Nanobody variants against a bacterial ABC transporter-related protein

The target was an ABC transporter-related protein from Pseudomonadota, and the sequence used may be one domain of it. The binding site combined an exposed loop, the helices beside it and a short strand. All structures were computer models, and the effects on binding were predicted from them without measurement.

Target sequence: MTTQPCALSVRDLTLAHRGRTALIGLNGRFEPGVATAVIGPNGAGKSSLLAALAGQLRPTAGQIERDPRSRIAYLPQQTAFDRSFPVSVHDLVAMGLWPRLGAWRRIDASHRALIDAALAQVGLADAARRPVAELSAGQWQRALFARLLLQDADVILLDEPFNAVDEQTTTDLLALLAQWVAQGRTVIAVLHDLAQVRRHFDQTLILSGQRCRAWGPTAEVLGTVEPSAAVAWLNPSAPWLQAA

Starting nanobody: QVQLVETGGGLVQAGGSLRLSCAASGRSISEFIVAWFRQAPGTEREFVALILWSDKTYYADSVKGRFVISRDNDKNMAYLQMNSLKSEDTAIYYCGALDDVNNLLFTSPEGYDYWGQGTQVTVSS

Computed backbone of the complex, before any changes:
């Protein structure tokens, strides 16, 4: 596997979604070999930022700069899926090769070995032939991460990847994320659990009011956030979030 | 960016066969997951069959064993061979295309970004 370092720079990045301002004037740089957490209240532009970095939302002003040869893998918030459909775990994970193979290439023995290795790496080797409908929520998330492994991207964008999954799965997937960082990949994740951010992310970007409030080393940035405000911003069960 | 045009529909007796074609233009059909859906009057579009970019195929239970989806990348065509047709198969058949690896709604119309205009299949008893 070959990765190339790929920084993402944003300059005066301004985003709108369905005619509503999502993010105004973001400036900064996401470095290779660094995990950056994006935190803030719902509606602060977090998912719009990831969608824009993935190329799925065109900026209304400013620009995103990166090596055009770099590959991006994007796991959006909560994937909708008809789990009753009889696709196997193996076939779901194999879709990760789709962006790399081009239109006329076929999956051969070396590609099947990559699929098997990715499944083993997330602890799903024994489940490869099972329909995805039989998977627990944790196993489902493991399968999605195996698919991300096969995309073999220089930049990995994760939108709330640990929401509603069990602790062991979260621990195992955070270890995988650490391996991506050690390999020099650029990792950006939207999270709501400050303990995860403190323990596993080198940099933190706080979005609030559609603007960057802080961006820098995690210990410094989280030292500026009052615990009660952070709970309100990051807890989807907060009364005003549930009333909305 | 990709345009899809279905052909091959018509009137057929129960037990008969039809072959539907979906012609793609603008982009190669090999770049997509391709699916057939159908819609009878008063119903929602329902999944019939799909073919992955890897040529693996999946079918709705109601058509399994009777219908075969295929494609020809050189001709930029996808096909639905429909055998042993029943009156319940009467519907407008639509070809859909999907090119986003993060879209896992293979069997729901909401997952597909590109559609043809549809072709009518009528099975008489």
């Amino acid at each position: 596997m070959t990765t190339q370092p790929c920084a993402l720079s944003v300059r005066d990045l301004t985003l709108a979604h369905r005619g509503r301002t999502a993010l105004i004037g973001l400036n900064g740089r996401f470095e290779p070999g660094v995990a950056t957490a994006v935190i803030g209240p719902n509606g602060a532009g977090k998912s719009s930022l990831l969608a824009a970095l993935a190329g799925q939302l065109r900026p209304t002003a400013g620009q995103i700069e990166r090596d055009p040869r770099s590959r991006i893998a994007y796991l959006p918030q909560q994937t909708a899926f008809d789990r009753s459909f009889p696709v196997s775990v193996h076939d779901l994970v194999a879709m990760g090769l789709w962006p790399r193979l081009g239109a006329w290439r076929r999956i051969d023995a070396s590609h099947r070995a990559l699929i098997d290795a990715a499944l083993a790496q997330v602890g799903l080797a024994d489940a490869a032939r099972r329909p995805v409908a039989e998977l627990s929520a944790g196993q489902w998330q493991r399968a999605l991460f195996a698919r991300l492994l096969l995309q073999d991207a220089d930049v990995i964008l994760l939108d709330e990847p640990f929401n509603a999954v069990d602790e062991q799965t979260t621990t195992d997937l955070l270890a995988l994320l650490a391996q991506w960082v050690a390999q020099g990949r650029t990792v950006i994740a939207v999270l709501h659990d400050l303990a995860q951010v403190r323990r596993h992310f080198d940099q933190t970007l706080i979005l609030s009011g559609q603007r960057c409030r802080a961006w820098g080393p995690t210990a410094e940035v989280l030292g500026t956030v009052e615990p009660s405000a952070a709970v309100a911003w990051l807890n989807p069960s907060a009364p005003w979030l549930q009333a909305a | 960016q990709v345009q899809l045009v279905e052909t091959g529909g018509g009137l057929v007796q129960a037990g008969g066969s039809l072959r539907l074609s979906c012609a793609a233009s603008g982009r190669s059909i090999s770049e997509f997951i391709v699916a057939w859906f159908r819609q009878a009057p008063g119903t929602e579009r329902e999944f019939v069959a799909l073919i992955l970019w890897s040529d693996k195929t999946y079918y709705a239970d109601s058509v399994k064993g009777r219908f075969v989806i295929s494609r020809d990348n050189d001709k930029n065509m996808a096909y639905l061979q429909m055998n042993s047709l029943k009156s319940e198969d009467t519907a407008i058949y639509y070809c859909g295309a999907l090119d986003d690896v993060n879209n896992l709604l293979f069997t729901s119309p909401e997952g597909y970004d590109y559609w043809g205009q549809g072709t009518q299949v009528t099975v008489s008893s």

Residues are numbered sequentially along each chain, without an antibody numbering scheme. In the starting model, the binder's CDR3 lay along the target's loop at Ala80, Phe81 and Phe85, while CDR2 reached its helical residues Asp91, Met95 and Trp98. Each variant was compared with the parent sequence, meaning the best design up to that point.

The variant with histidine in place of Leu104, in CDR3, was predicted to bind about as well as the parent sequence. Leucine had rested against the target's Phe81. Histidine kept that contact, reached Trp140 and Arg147, and hydrogen-bonded to the arginine. The added contacts brought no clear benefit, and leucine stayed.

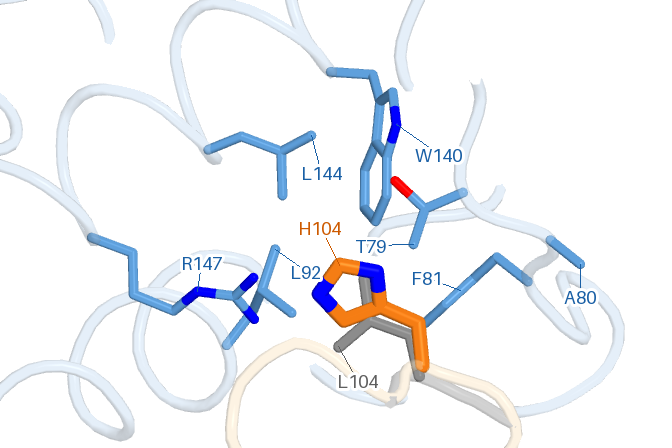
Histidine (orange) in place of Leu104 (gray), with target residues including Phe81, Trp140 and Arg147 in blue. Dashes in these pictures mark polar contacts in a single prediction; the description keeps to bonds found in a majority of the models.

With methionine in place of Ile33 in CDR1 and serine in place of Lys56 in CDR2, the binder outperformed the parent sequence in the modelling. Isoleucine had only grazed the target's Met95, whereas the longer methionine settled against it. Lysine's salt bridge with the target's Asp91 gave way to a hydrogen bond from serine. Either mutation could have been responsible, and both were carried forward.

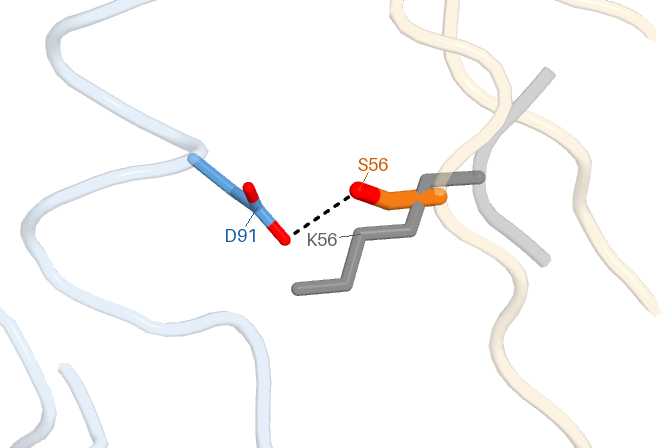
Serine in place of Lys56, beside the target's Asp91.

With aspartate in place of Ser54, in CDR2, predicted binding was weaker than for the parent sequence. Serine had sat at the fringe of the target's Asp91 and Ile107. Aspartate brought a negative charge close to Asp91, and the binder's Ser56 lost its hydrogen bond to that residue. Repulsion between the carboxylates was the likely cause, and the mutation was dropped.

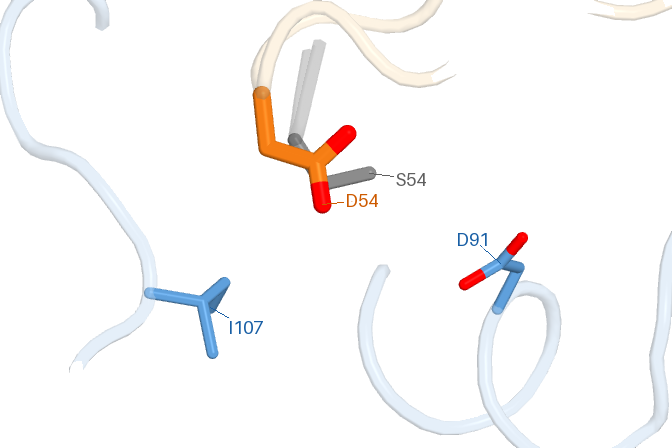
Aspartate in place of Ser54, with the target's Asp91 and Ile107.

Modelling suggested that, with arginine in place of Asp100 in CDR3, the binder lost much of its affinity. Neither residue made much contact, with aspartate brushing the target's Gln56 and arginine its Trp98. However, the binder's Asn102 lost its hold on the target's Tyr74, including a hydrogen bond to the backbone. The larger, oppositely charged side chain may have unsettled CDR3, and aspartate was retained.

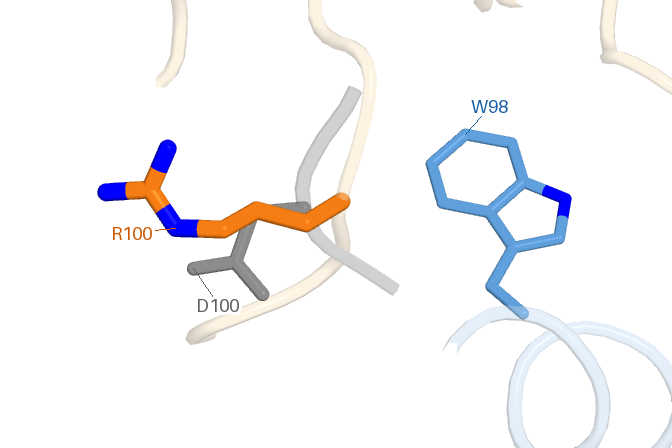
Arginine in place of Asp100 near the target's Trp98, with the earlier binder overlaid on the new pose.

For methionine in place of Phe32 in CDR1 together with arginine in place of Leu52 in CDR2, the prediction was a steep fall in binding. Phenylalanine had lightly touched the target's Trp98, and leucine had lain against Asp91. The variant could not be placed reliably on the target, so its contacts offered no explanation and neither mutation could be singled out. Both were discarded.

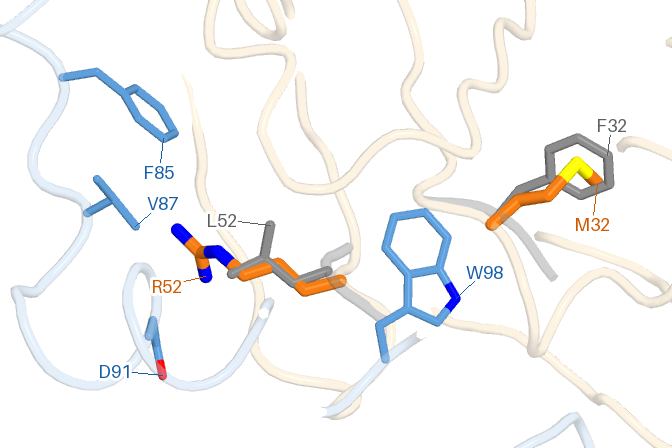
Arginine in place of Leu52 and methionine in place of Phe32, overlaid on the earlier pose with the target's Phe85, Val87, Asp91 and Trp98.

Computed binding by the variant with asparagine in place of Leu104 surpassed that of the parent sequence. In the parent's model, leucine had nonpolar contacts with the target's Thr79, Phe81 and Trp140. Asparagine stayed against Trp140 and hydrogen-bonded to Gln78 and Arg147, while the binder's Phe106 left Phe81 and gained Val87 and Leu92. The small amide may have suited this partly polar pocket, although histidine had also bonded to Arg147 without benefit. Asparagine joined the parent sequence.

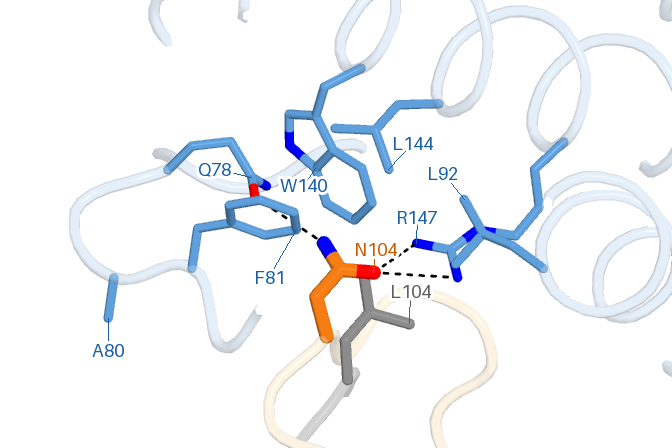
Asparagine in place of Leu104, among target residues including Gln78, Phe81, Trp140 and Arg147.

The variant with serine in place of Thr107, in CDR3, was a stronger predicted binder than the parent sequence. Both residues hydrogen-bonded to the target's Asp82 and touched Phe85, so their own contacts did not explain the gain. Elsewhere, the binder's Val101 came against the target's Arg147 and its Asn102 against Pro76. Removing a methyl group perhaps let the loop settle differently, and serine was kept.

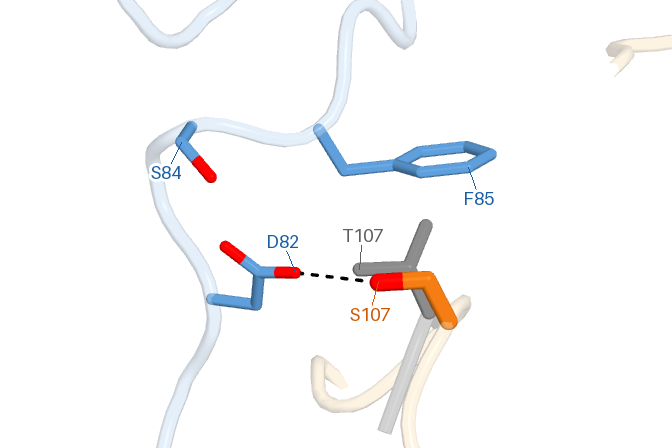
Serine in place of Thr107, with the target's Asp82, Ser84 and Phe85.

With phenylalanine in place of Leu52 and leucine in place of Phe106, the modelled binder fell far short of the parent sequence. The new ring at position 52 added the target's Val87 and Met95 to the existing contact with Asp91. In CDR3, Phe106 had spanned the target's Phe85, Val87, Leu92 and Met95, but leucine reached only Phe85 and Met95. The binder's Asn104 also lost its backbone hydrogen bond with the target's Asp82. Poorer filling of the hydrophobic patch or crowding by the new ring could have been responsible, and neither mutation was kept.

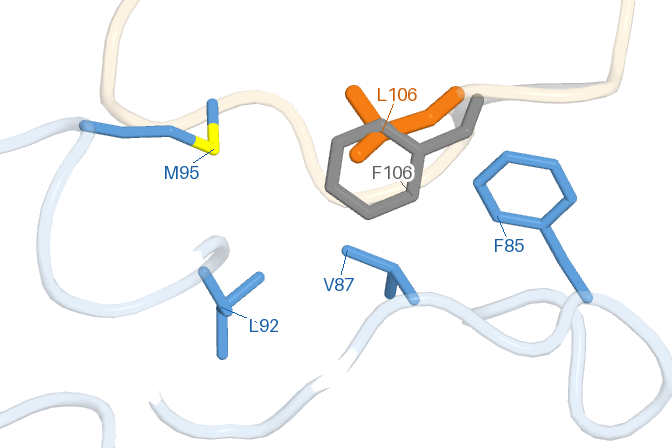
Leucine in place of Phe106, with the target's Phe85, Val87, Leu92 and Met95.

With methionine in place of Leu105 and asparagine in place of Ser107, both in CDR3, expected binding was about the same as for the parent sequence. Leucine had covered the target's Ala80 and Phe81, while methionine merely skimmed Asp82. Asparagine stayed against Phe85 but lacked serine's hydrogen bond to Asp82. These contacts appeared dispensable, at least in this combination, and the parent sequence was unchanged.

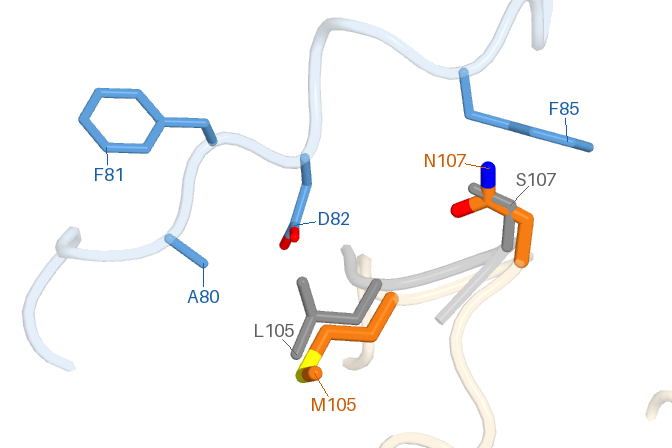
Asparagine in place of Ser107 and methionine in place of Leu105, with the target's Ala80, Phe81, Asp82 and Phe85.

The calculations indicated that, with valine in place of Phe106, the binder lost affinity. Valine touched the target's Phe85 and Pro86 but no longer reached Val87, Leu92 or Met95. The binder's Phe47, Leu50 and Tyr58 also lost contact with Phe85. This suggested that the large ring both filled the hydrophobic patch and supported the packing around it, in line with the earlier variant carrying leucine here. Phenylalanine remained.

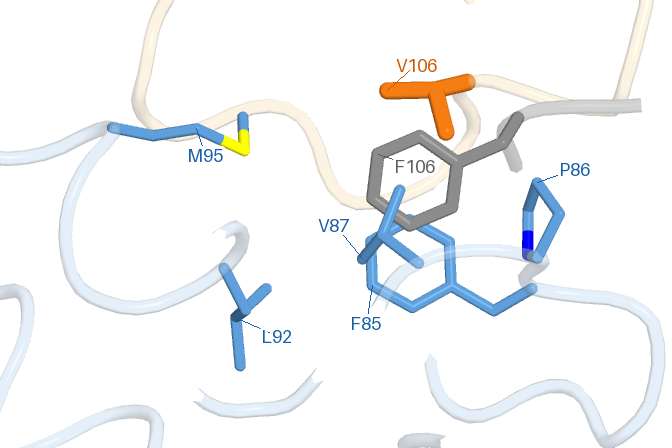
Valine in place of Phe106, with the target's Phe85, Pro86, Val87, Leu92 and Met95.

For leucine in place of Asn104, a return to the starting residue, the predicted effect on binding was flat. Leucine gave up the hydrogen bond to the target's Arg147, kept contact with Phe81 and Trp140, and added Leu92 and Met95. Its backbone bonded to Ala80 instead of Asp82, and the binder's Asn102 picked up a hydrogen bond to Arg147. Nonpolar contact may have made up for the lost polar one, so asparagine's earlier advantage seemed to depend on the surrounding sequence or to be uncertain. Asparagine was nevertheless retained.

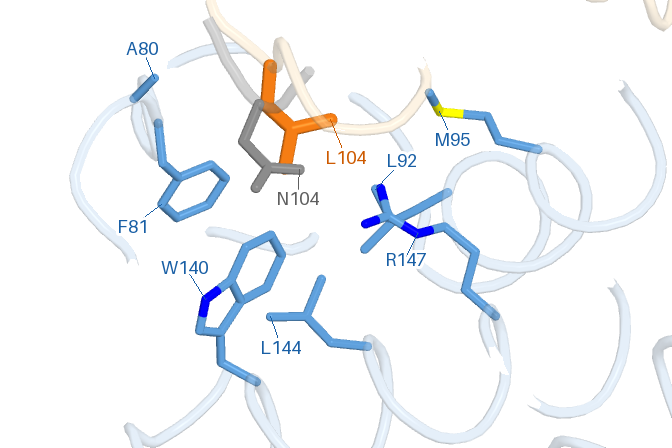
Leucine in place of Asn104, among target residues including Phe81, Leu92, Met95, Trp140 and Arg147.

Predicted binding by the variant with asparagine in place of Tyr58, in CDR2, trailed that of the parent sequence by a wide margin. Tyrosine had stretched across the target's Phe85, Pro86, Val87 and Asp91, hydrogen-bonding to Asp91 and to the backbone of Ser88. Asparagine kept only the contact with Pro86. It was probably too short to replace either the ring's packing or the hydroxyl's reach, and tyrosine stayed.

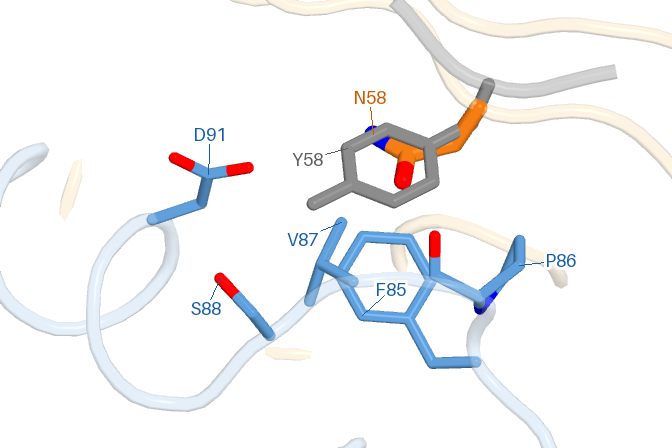
Asparagine in place of Tyr58, with the target's Phe85, Pro86, Val87, Ser88 and Asp91.

The variant with alanine in place of Leu50, in CDR2, was computed to be a weaker binder than the parent sequence. Both residues touched the target's Phe85, but alanine offered much less surface. The binder's Met33 gained contact with that ring, while CDR3 lost contacts with the target's Pro76, Phe81 and Arg147. Leucine's bulk probably helped to seat Phe85, and the mutation was set aside.

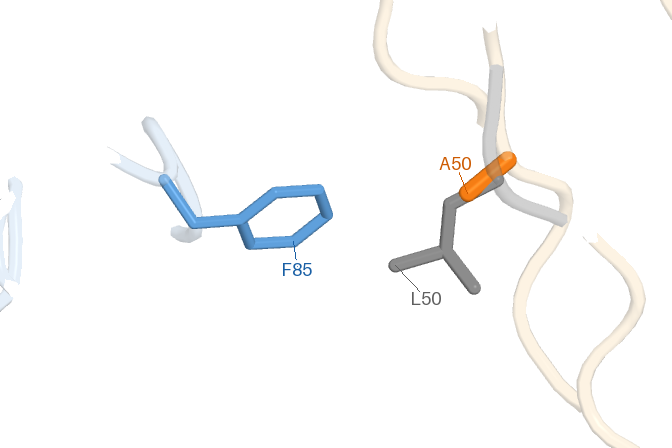
Alanine in place of Leu50, beside the target's Phe85.

With arginine in place of Ser30, in CDR1, the binder performed like the parent sequence in the modelling. Serine had scarcely reached the target's Ala103, whereas arginine lay against Ala103 and Trp104. Extra contact at this edge of the site apparently counted for little, and serine was left in place.

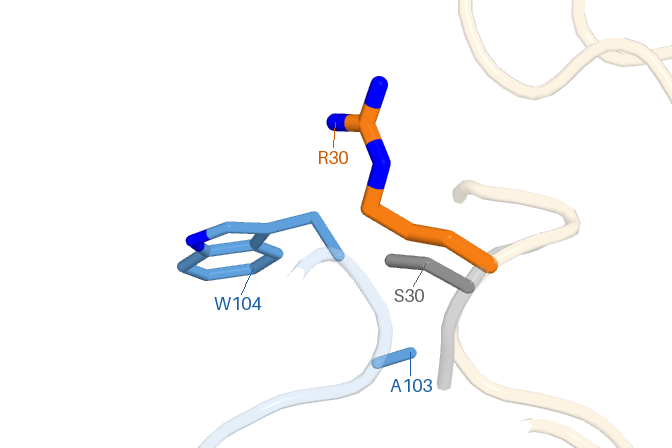
Arginine in place of Ser30, with the target's Ala103 and Trp104.

With alanine in place of Leu105, predicted binding was close to that of the parent sequence. Leucine's contacts with the target's Ala80 and Phe81 disappeared, and alanine found no consistent partner. As with the variant carrying methionine here, this suggested that the side chain contributed little. The mutation was not adopted.

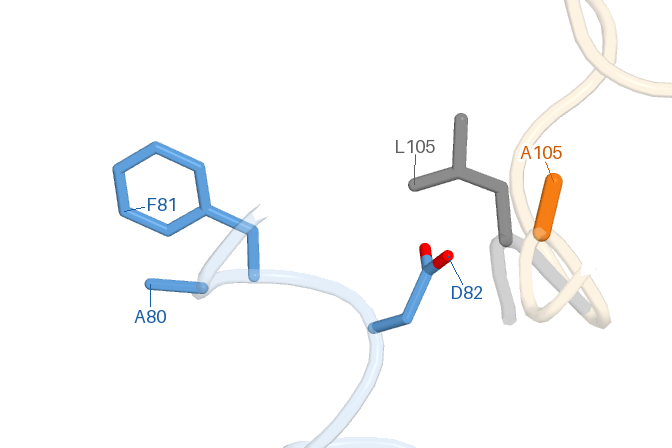
Alanine in place of Leu105, with the target's Ala80, Phe81 and Asp82.

The best design overall carried methionine in place of Ile33, serine in place of Lys56, asparagine in place of Leu104 and serine in place of Thr107. It was predicted to bind far better than the starting nanobody, and its interface was modelled with confidence.

Final nanobody: QVQLVETGGGLVQAGGSLRLSCAASGRSISEFMVAWFRQAPGTEREFVALILWSDSTYYADSVKGRFVISRDNDKNMAYLQMNSLKSEDTAIYYCGALDDVNNNLFSSPEGYDYWGQGTQVTVSS

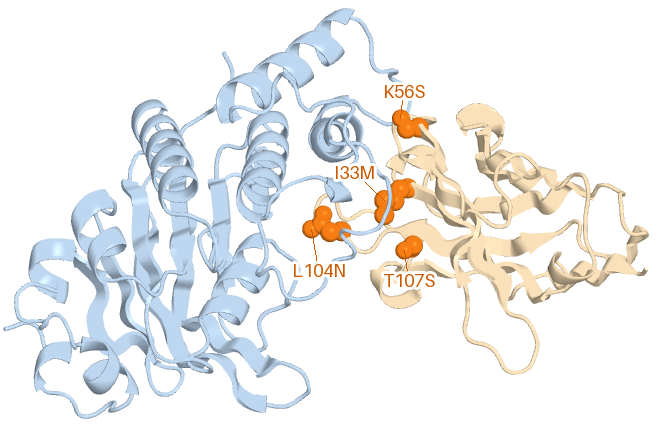
The final complex, with the target in pale blue, the binder in pale orange and the side chains that differ from the start as orange spheres.

The predictions favored a binder that enclosed the target's Phe85 and filled the neighboring patch of Val87, Leu92 and Met95. That called for a large aromatic side chain at binder position 106, leucine's bulk at 50, and tyrosine at 58 to combine packing with hydrogen bonds to the target's Ser88 and Asp91. Serine was preferred to threonine at 107, and Met33 and Ser56 were favored as a pair. Position 104 accepted polar or nonpolar residues, with a possible edge for asparagine, while positions 30 and 105 tolerated the changes tried. The binder's Phe47, Trp53, Val101 and Asn102 also sat in the interface but were never varied.

The predictions argued against smaller side chains at binder positions 50, 58 and 106, a negative charge at 54 beside the target's Asp91, and arginine in place of Asp100. Both variants that replaced Leu52 also fared badly, although each carried a second mutation.